# Antibody variants against Aeromicrobium methylmalonyl-CoA mutase

A glutamate on a loop, between a helix and a hydrophobic patch, marked this site on methylmalonyl-CoA mutase from Aeromicrobium. All structures and effects came from comparing computed models, not from measurement.

Target: MVRQRVVLGSTGDDERASGAARRLRDEGQEIVYVGGHQTPEQLVHAAIAEDAVALLVDADAQALARITELCIELGVAEVLVTPLDVRPGAPRSP

Starting antibody Fv: VH: QVQLVQSGAEVKKPGASVKVSCKASGYTFTDATMHWVRQAPGQGLEWMGRIIAKNGNTKYAPRLQDRVTMTRDTSTSTVYMELSSLRSEDTAVYYCARLPSTIGQYLDYWGQGTTVTVSS VL: DVVMTQSPLSLPVTLGQPASISCKSSQSLSLIGLNGRLNWFQQRPGQSPRRLIYEASSRASGVPDRFSGSGSGTDFTLKISRVEAEDVGVYYCMQSLQLPVTFGQGTRLEIK

Backbone model:
């Protein structure tokens, strides 16, 4: 099985994102955790730098739309941009 | 309403080239990526490649990479697919299909198809 | 390349009866616990393909609720709870997790 890299972060505080990163790593996913208070630009550039197949982000709809827009602009339209809160079993806590 | 309107049917001889157009309307052209998929008679679907409308960046299927070129004209909201060195096995219906910027949505709108027949 | 294998390739069905189409991928399509980038399309005779299902189980806008998708990893299923005459056509699964985008061979659904 070929593992594929995912960038995980938040545009605000990272309470939910840090817990999700630990859980996904425990499940064997290759997670690059970039923490909280990231701009859409920082998140997309991290995905490019890591050659990631996905961005999993805790962000509101406006920020998600901007991240998706940037992926298109920067030539990485295939990167899966997904909000953290659609992930089943992603609890709020350490 | 999102519409993708393709150019008309073409008949070509082996060795020639064909250029199919796909004119988009009903959305901001530069917000999306355009894919090309073909279907030989009685056969399944084959992905050919895609072009990012905003910057013109392309990726092509490895089997076709040496013969396919995709371009776009933002002033007319049109994408073009050109296939060179045509062979009889390139006889197919050619479709354009949109990948929007919306999360989770793939190939949500398709053109009507353009029949290309390659015969001697 | 990710190979997508559908079964059956031909599916005759009696009106009002259920139908089920299998799609298997040569590599897992699951990513971060999501059910992959697996899509289903319907192509009616003489028409362009129409998206039915995205993300393995989410119905596209305007698709009747008799269509459902399920599965994960390498095994996915499209079900039609009660086949109607308008359902005649060819059904394709598609993966979009890796380039090149690849499709299954198609399953031809016919009314017997």
């Amino acid at each position: 099985m070929v593992r594929q890299r995912v960038v995980l972060g938040s545009t605000g505080d990272d309470e939910r994102a840090s817990g999700a990163a630990r859980r996904l790593r425990d499940e064997g996913q290759e997670i690059v955790y970039v923490g909280g208070h990231q701009t859409p630009e920082q998140l997309v550039h991290a995905a490019i730098a890591e050659d990631a197949v996905a961005l999993l982000v805790d962000a509101d709809a406006q920020a998600l739309a901007r991240i998706t827009e940037l992926c298109i602009e920067l030539g990485v339209a295939e990167v899966l941009v997904t909000p953290l809160d659609v992930r089943p079993g992603a609890p709020r806590s350490p | 309403q999102v519409q993708l309107v393709q150019s008309g049917a073409e008949v070509k001889k082996p060795g020639a080239s064909v250029k199919v157009s796909c004119k988009a309307s009903g959305y901001t052209f530069t917000d999306a990526t355009m894919h090309w998929v073909r279907q030989a008679p009685g056969q399944g679907l084959e992905w050919m490649g895609r072009i990012i409308a905003k910057n013109g960046n392309t990726k092509y299927a490895p089997r076709l990479q040496d013969r396919v070129t995709m371009t776009r004209d933002t002033s007319t909201s049109t994408v073009y697919m050109e296939l060179s060195s045509l062979r009889s096995e390139d006889t197919a219906v050619y479709y354009c299909a949109r990948l929007p910027s919306t999360i989770g949505q793939y190939l949500d709108y398709w053109g009507q198809g353009t029949t290309v027949t390659v015969s001697s | 390349d990710v190979v997508m294998t559908q079964s059956p390739l031909s599916l005759p069905v009696t009106l009002g009866q259920p139908a089920s189409i299998s799609c298997k991928s040569s590599q897992s399509l699951s990513l971060i616990g999501l059910n992959g980038r697996l899509n289903w399309f319907q192509q009616r005779p003489g028409q362009s393909p129409r998206r039915l299902i995205y993300e393995a189980s989410s119905r596209a806008s305007g698709v009747p609720d008799r269509f459902s998708g399920s599965g994960s990893g390498t095994d996915f299923t499209l079900k039609i709870s009660r086949v109607e005459a308008e359902d005649v056509g060819v059904y394709y699964c598609m993966q979009s997790l890796q380039l090149p985008v690849t499709f299954g061979q198609g399953t031809r659904l016919e009314i017997k």

Numbering is sequential along each chain. Binder residues are labelled VH or VL, and all others belong to the target. The glutamate, Glu78, initially paired with VH Arg50. Each variant was compared with the baseline, the best design up to that point.

Variant 1. VL L31V shortened a leucine resting on Val6, Val53 and Ala54, and VL L97H replaced one grazing Gln4. The modelled interface deteriorated. No reliable pose emerged, so lost hydrophobic packing was only a possible cause.

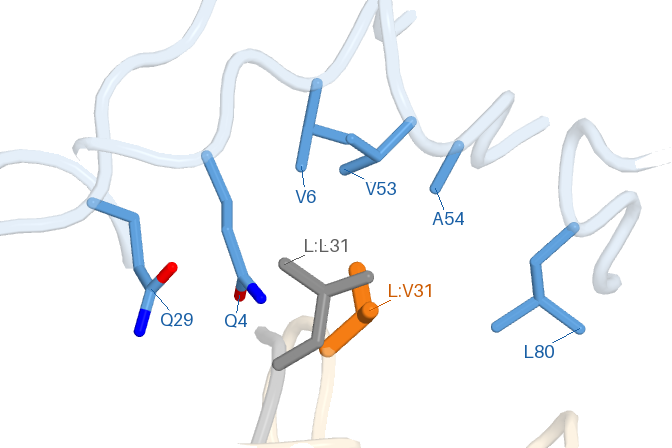
VL L31V near Val6, Val53 and Ala54, with the old side chain gray, the new one orange and target residues blue. Dashes in these pictures mark polar contacts in a single prediction; the text counts only contacts that most of the models share.

Variant 2. VH K54N removed a salt bridge to Glu73, while VL L34M changed a leucine lying against Thr82 and Arg87. The pair was predicted to weaken binding. The antibody could not be placed confidently, and either the lost charge or the more flexible methionine might have been responsible.

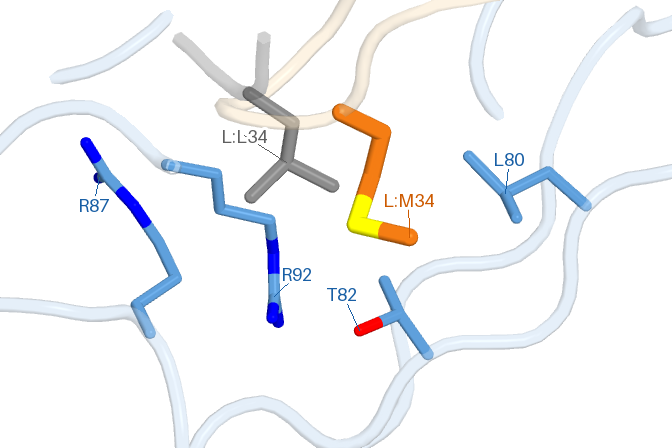
VL L34M near Thr82 and Arg87.

Variant 3. VH N55D altered an asparagine hydrogen-bonded to the Glu73 backbone. This swap was computed to be unfavorable. The pose was uncertain, but aspartate cannot donate a side-chain hydrogen bond, and its charge probably suited the acidic neighbor poorly.

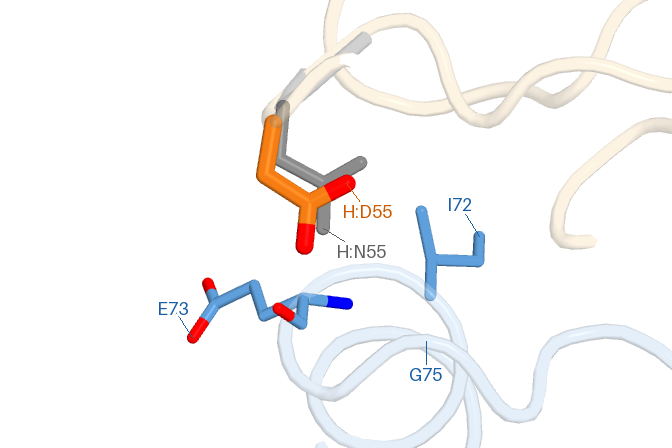
VH N55D beside Ile72, Glu73 and Gly75.

Variant 4. VH T102P put proline into CDR-H3, where threonine had made no consistent target contact. The modelled interface improved, and this became the baseline. Proline made no consistent contact either, but VH Asn57 now met Gly75 and VH Ile103 met Ala77. A stiffer loop may have positioned the surrounding residues better.

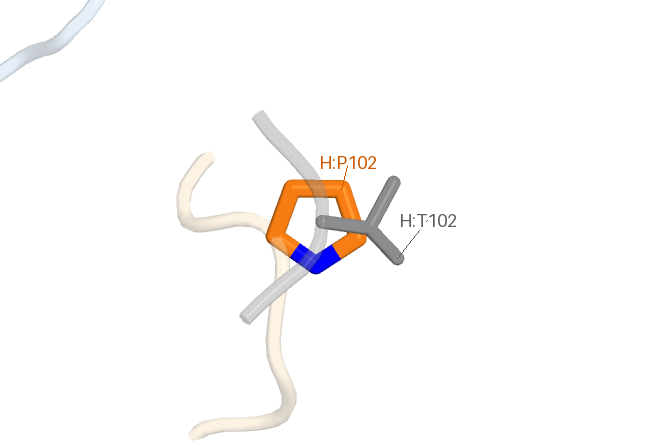
VH T102P, with no target residue close enough to draw.

Variant 5. VL L31N put an amide where leucine had touched Val6 and Val53, and VL G33F enlarged a glycine that brushed Pro88. Together they were predicted to weaken binding greatly. No dependable pose remained. Polarity against the valines and crowding by the ring were both plausible causes.

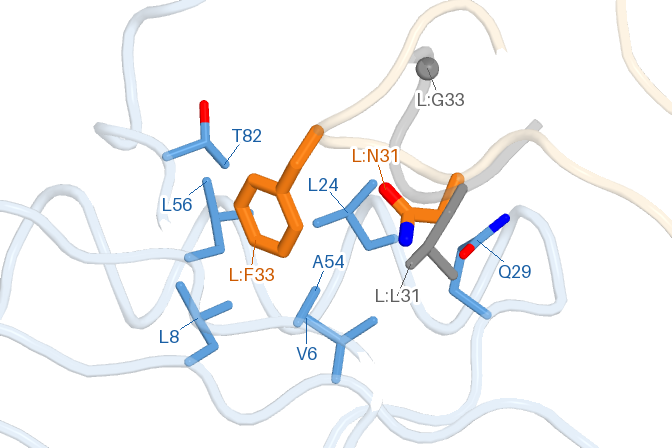
VL L31N and VL G33F, overlaid on the baseline pose near Val6, Ala54 and Leu56.

Variant 6. VH S101R lengthened a serine that just reached Ile72. VL R37N shortened an arginine that lay on Leu80 and hydrogen-bonded to the Glu78 backbone. The combination was computed to be unfavorable. VH Arg101 settled against Ile72, but VL Asn37 held no lasting contact and VL Gln27 left Met1. The losses apparently outweighed the gain.

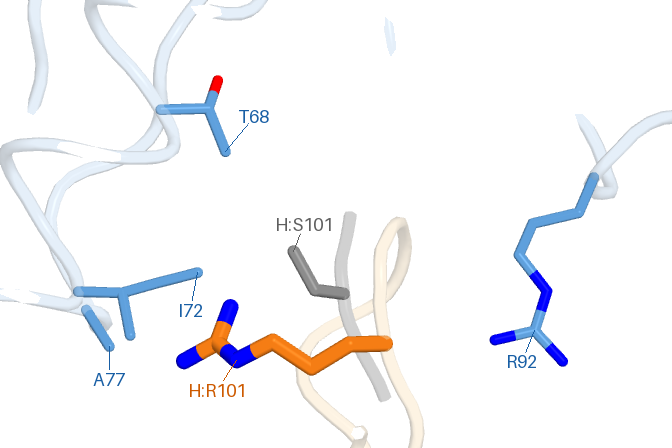
VH S101R near Thr68, Ile72 and Ala77.

Variant 7. VH I103G removed a side chain touching Ala77. VL I32P replaced an isoleucine that contacted Val6 and Leu56 and made a backbone hydrogen bond to Gln29. These swaps were predicted to strengthen binding, and both were kept. VL Pro32 nestled against Leu24, Gln29 and Leu56. VH Gly103 only skimmed the target, but VH Pro102 now engaged Thr68, Ile72 and Ala77. Less bulk may have let CDR-H3 approach closely, offsetting looser packing by VL Leu31 and a lost bond from VL Ser28 to Gln4. Neither swap was tested alone.

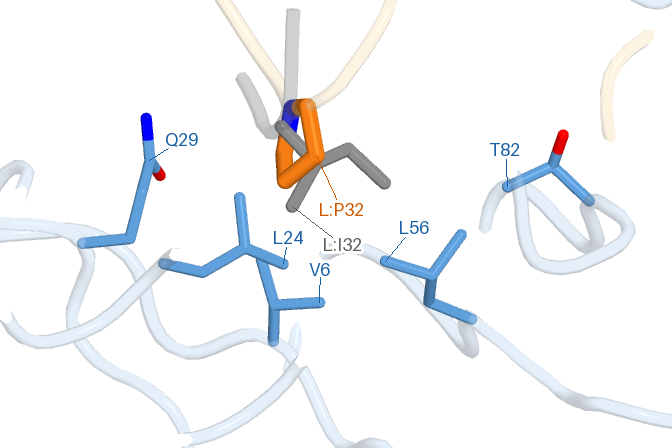
VL I32P among Leu24, Gln29 and Leu56.

Variant 8. VL S58N changed a CDR-L2 serine with no regular target contact. The modelled interface was essentially unchanged, and the baseline stood. Asparagine likewise found no partner, which probably explained the indifference.

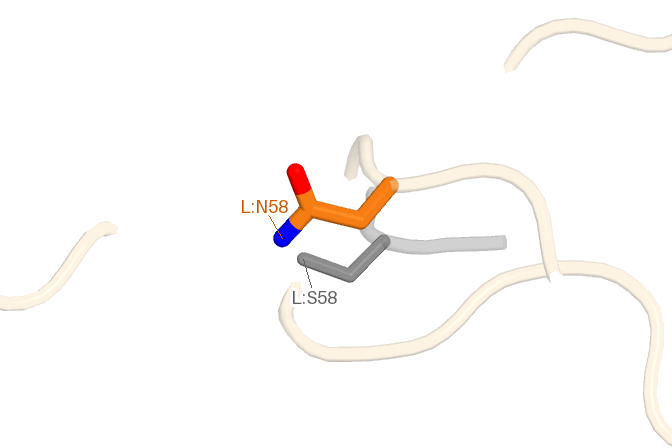
VL S58N, with no target residue within drawing range.

Variant 9. VH Y106Q took away a ring lying against Glu78, and VL L31E put a charge where leucine lightly touched Val6, Val53, Ala54 and Leu80. The modelled interface deteriorated sharply. There was no trustworthy pose to inspect. Burying a carboxylate among nonpolar residues would be costly, although losing the tyrosine could also have mattered.

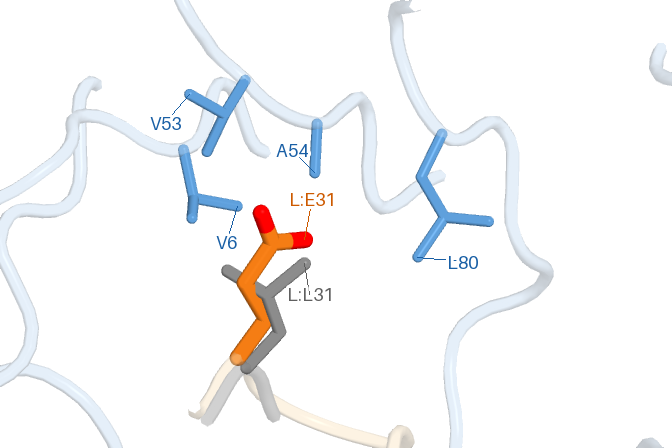
VL L31E, overlaid on the baseline pose near Val6, Val53, Ala54 and Leu80.

Variant 10. VH A53T changed an alanine without a stable target contact, and VH L99D replaced a leucine grazing Ala77 and Glu78. Computed to be favorable, the pair entered the baseline. Neither new residue engaged the target consistently. VH Gln105 gained packing against Glu78, while VH Lys54 and VH Asn55 lost their bonds to Glu73 and VH Pro102 left Ala77. These contacts did not readily explain the improvement.

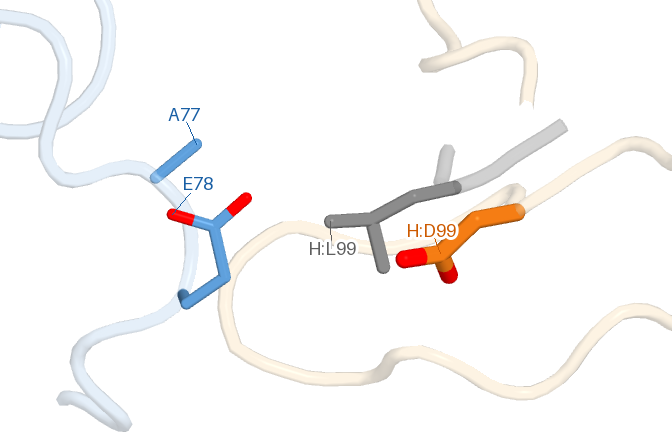
VH L99D near Ala77 and Glu78.

Variant 11. VH R50K exchanged the arginine that salt-bridged Glu78 and hydrogen-bonded to the Gly75 backbone. VL Q27I replaced a glutamine in slight contact with Met1, Val2 and Gln4. Predicted binding weakened severely, and the pose became uncertain. Lysine kept the charge but perhaps could not serve two partners as arginine's broad guanidinium group had. A contribution from the VL swap could not be excluded.

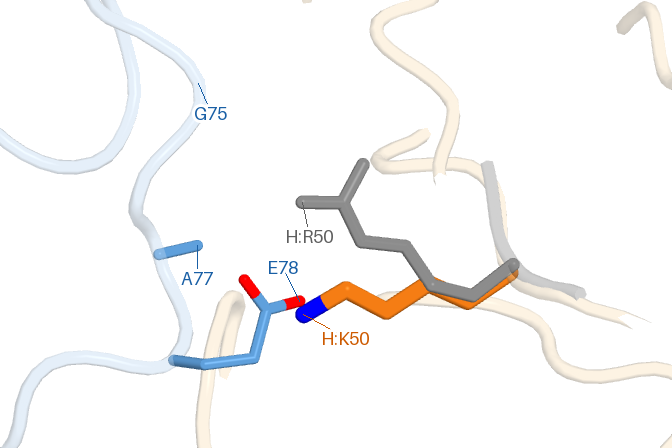
VH R50K, overlaid on the baseline pose beside Gly75, Ala77 and Glu78.

Variant 12. VL Q27R changed that same glutamine, while VL L31F enlarged the leucine skimming Gln29 and the hydrophobic patch. The result was computed to be strongly unfavorable. VL Arg27 only brushed Val2 and Gln4. VL Phe31 pressed against Val53, Ala54 and Leu80, but VL Pro32 lost Leu56, suggesting that the ring gained its place at its neighbor's expense.

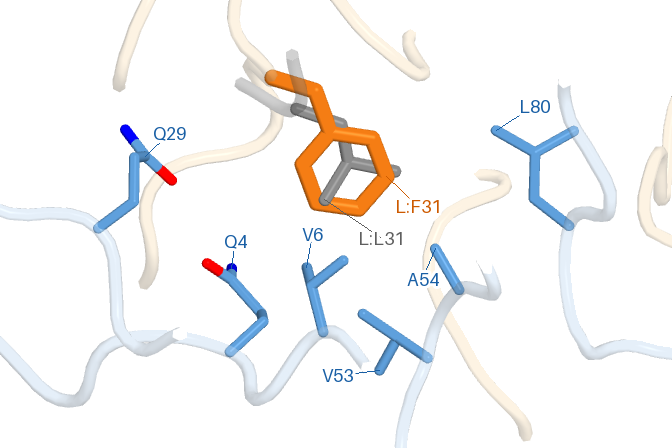
VL L31F near Val53, Ala54 and Leu80.

Variant 13. VL P32D replaced the proline seated on Leu24, Gln29 and Leu56, and VL G33W enlarged a glycine grazing Arg87 and Pro88. The modelled interface deteriorated. In a shifted pose, VL Trp33 contacted Val6, Leu56 and Thr82, hydrogen-bonding to the last, and VL Leu34 reached Leu80. VL Asp32 retained Leu24 but sat near Glu27, where repulsion may have outweighed the added packing.

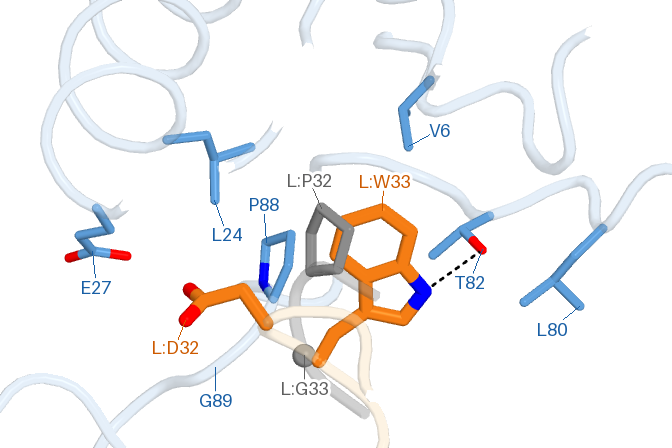
VL P32D and VL G33W near Val6, Leu24, Glu27 and Thr82.

Variant 14. VH G103K replaced a glycine whose backbone by now hydrogen-bonded to that of Ala77, and VL L99R replaced a leucine resting on Glu78. These swaps were predicted to weaken binding substantially. VH Lys103 bonded to the Val81 backbone, and VL Arg99 formed salt bridges with Asp51 and Glu78. However, the antibody shifted, gaining VL contacts with Leu80 and Gln4 while VH Gln105 lost Glu78. The attractive new pairings apparently could not compensate for the disturbed fit.

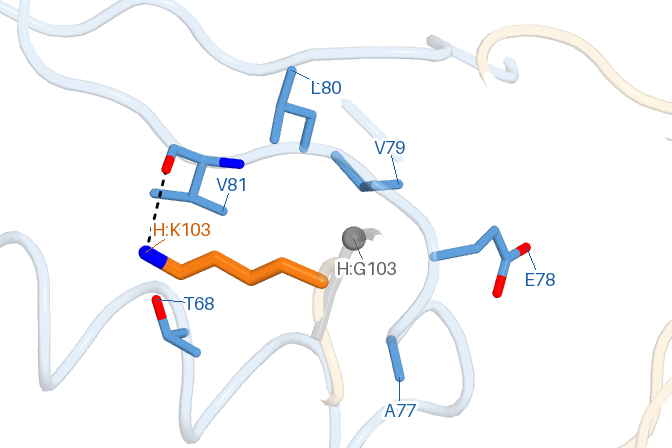
VH G103K near Ala77, Glu78 and Val81.

Variant 15. VL L99H changed only the leucine against Glu78. The modelled interface deteriorated markedly. Histidine still touched Glu78, but VH Ile52 left Ala77, VH Pro102 left Thr68, and the backbone bond from VH Gly103 to Ala77 disappeared. The leucine's shape and nonpolar character probably helped seat the target loop against VH.

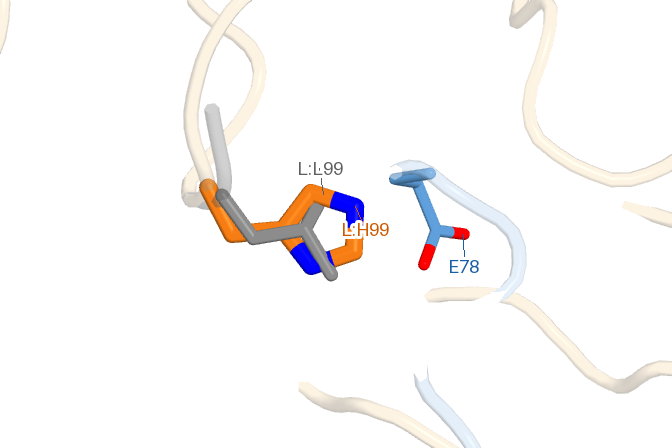
VL L99H beside Glu78.

The best design was variant 10, carrying VH A53T, L99D, T102P and I103G together with VL I32P. Its modelled interface was far better than the starting one and was predicted with moderate confidence.

Final design: VH: QVQLVQSGAEVKKPGASVKVSCKASGYTFTDATMHWVRQAPGQGLEWMGRIITKNGNTKYAPRLQDRVTMTRDTSTSTVYMELSSLRSEDTAVYYCARDPSPGGQYLDYWGQGTTVTVSS VL: DVVMTQSPLSLPVTLGQPASISCKSSQSLSLPGLNGRLNWFQQRPGQSPRRLIYEASSRASGVPDRFSGSGSGTDFTLKISRVEAEDVGVYYCMQSLQLPVTFGQGTRLEIK

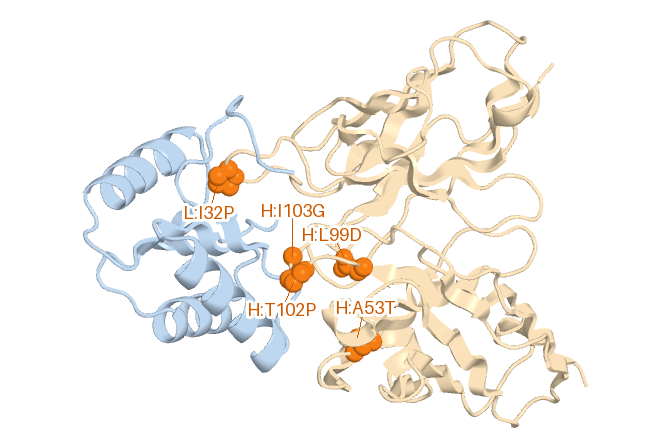
The final complex, with the target pale blue, the binder pale orange and side chains differing from the start as orange spheres.

Overall, the predictions favored surrounding Glu78 with positive charge from VH Arg50 and VH Lys59 and packing from VH Gln105 and VL Leu99. The adjoining stretch suited proline at VH 102 against Thr68 and Ile72, glycine at VH 103 for backbone pairing with Ala77, and hydrophobic VH Ile52 over Gly75 and Ala77. At VH 55, which finally bonded to the Ile72 backbone, a neutral amide was preferred to an acid.

Across the hydrophobic patch, the models favored leucine, proline and glycine at VL 31 to 33, although that evidence came from combined swaps. They argued against acidic or bulky aromatic residues there, against histidine or arginine at VL 99, and against adding contacts at the cost of the existing fit.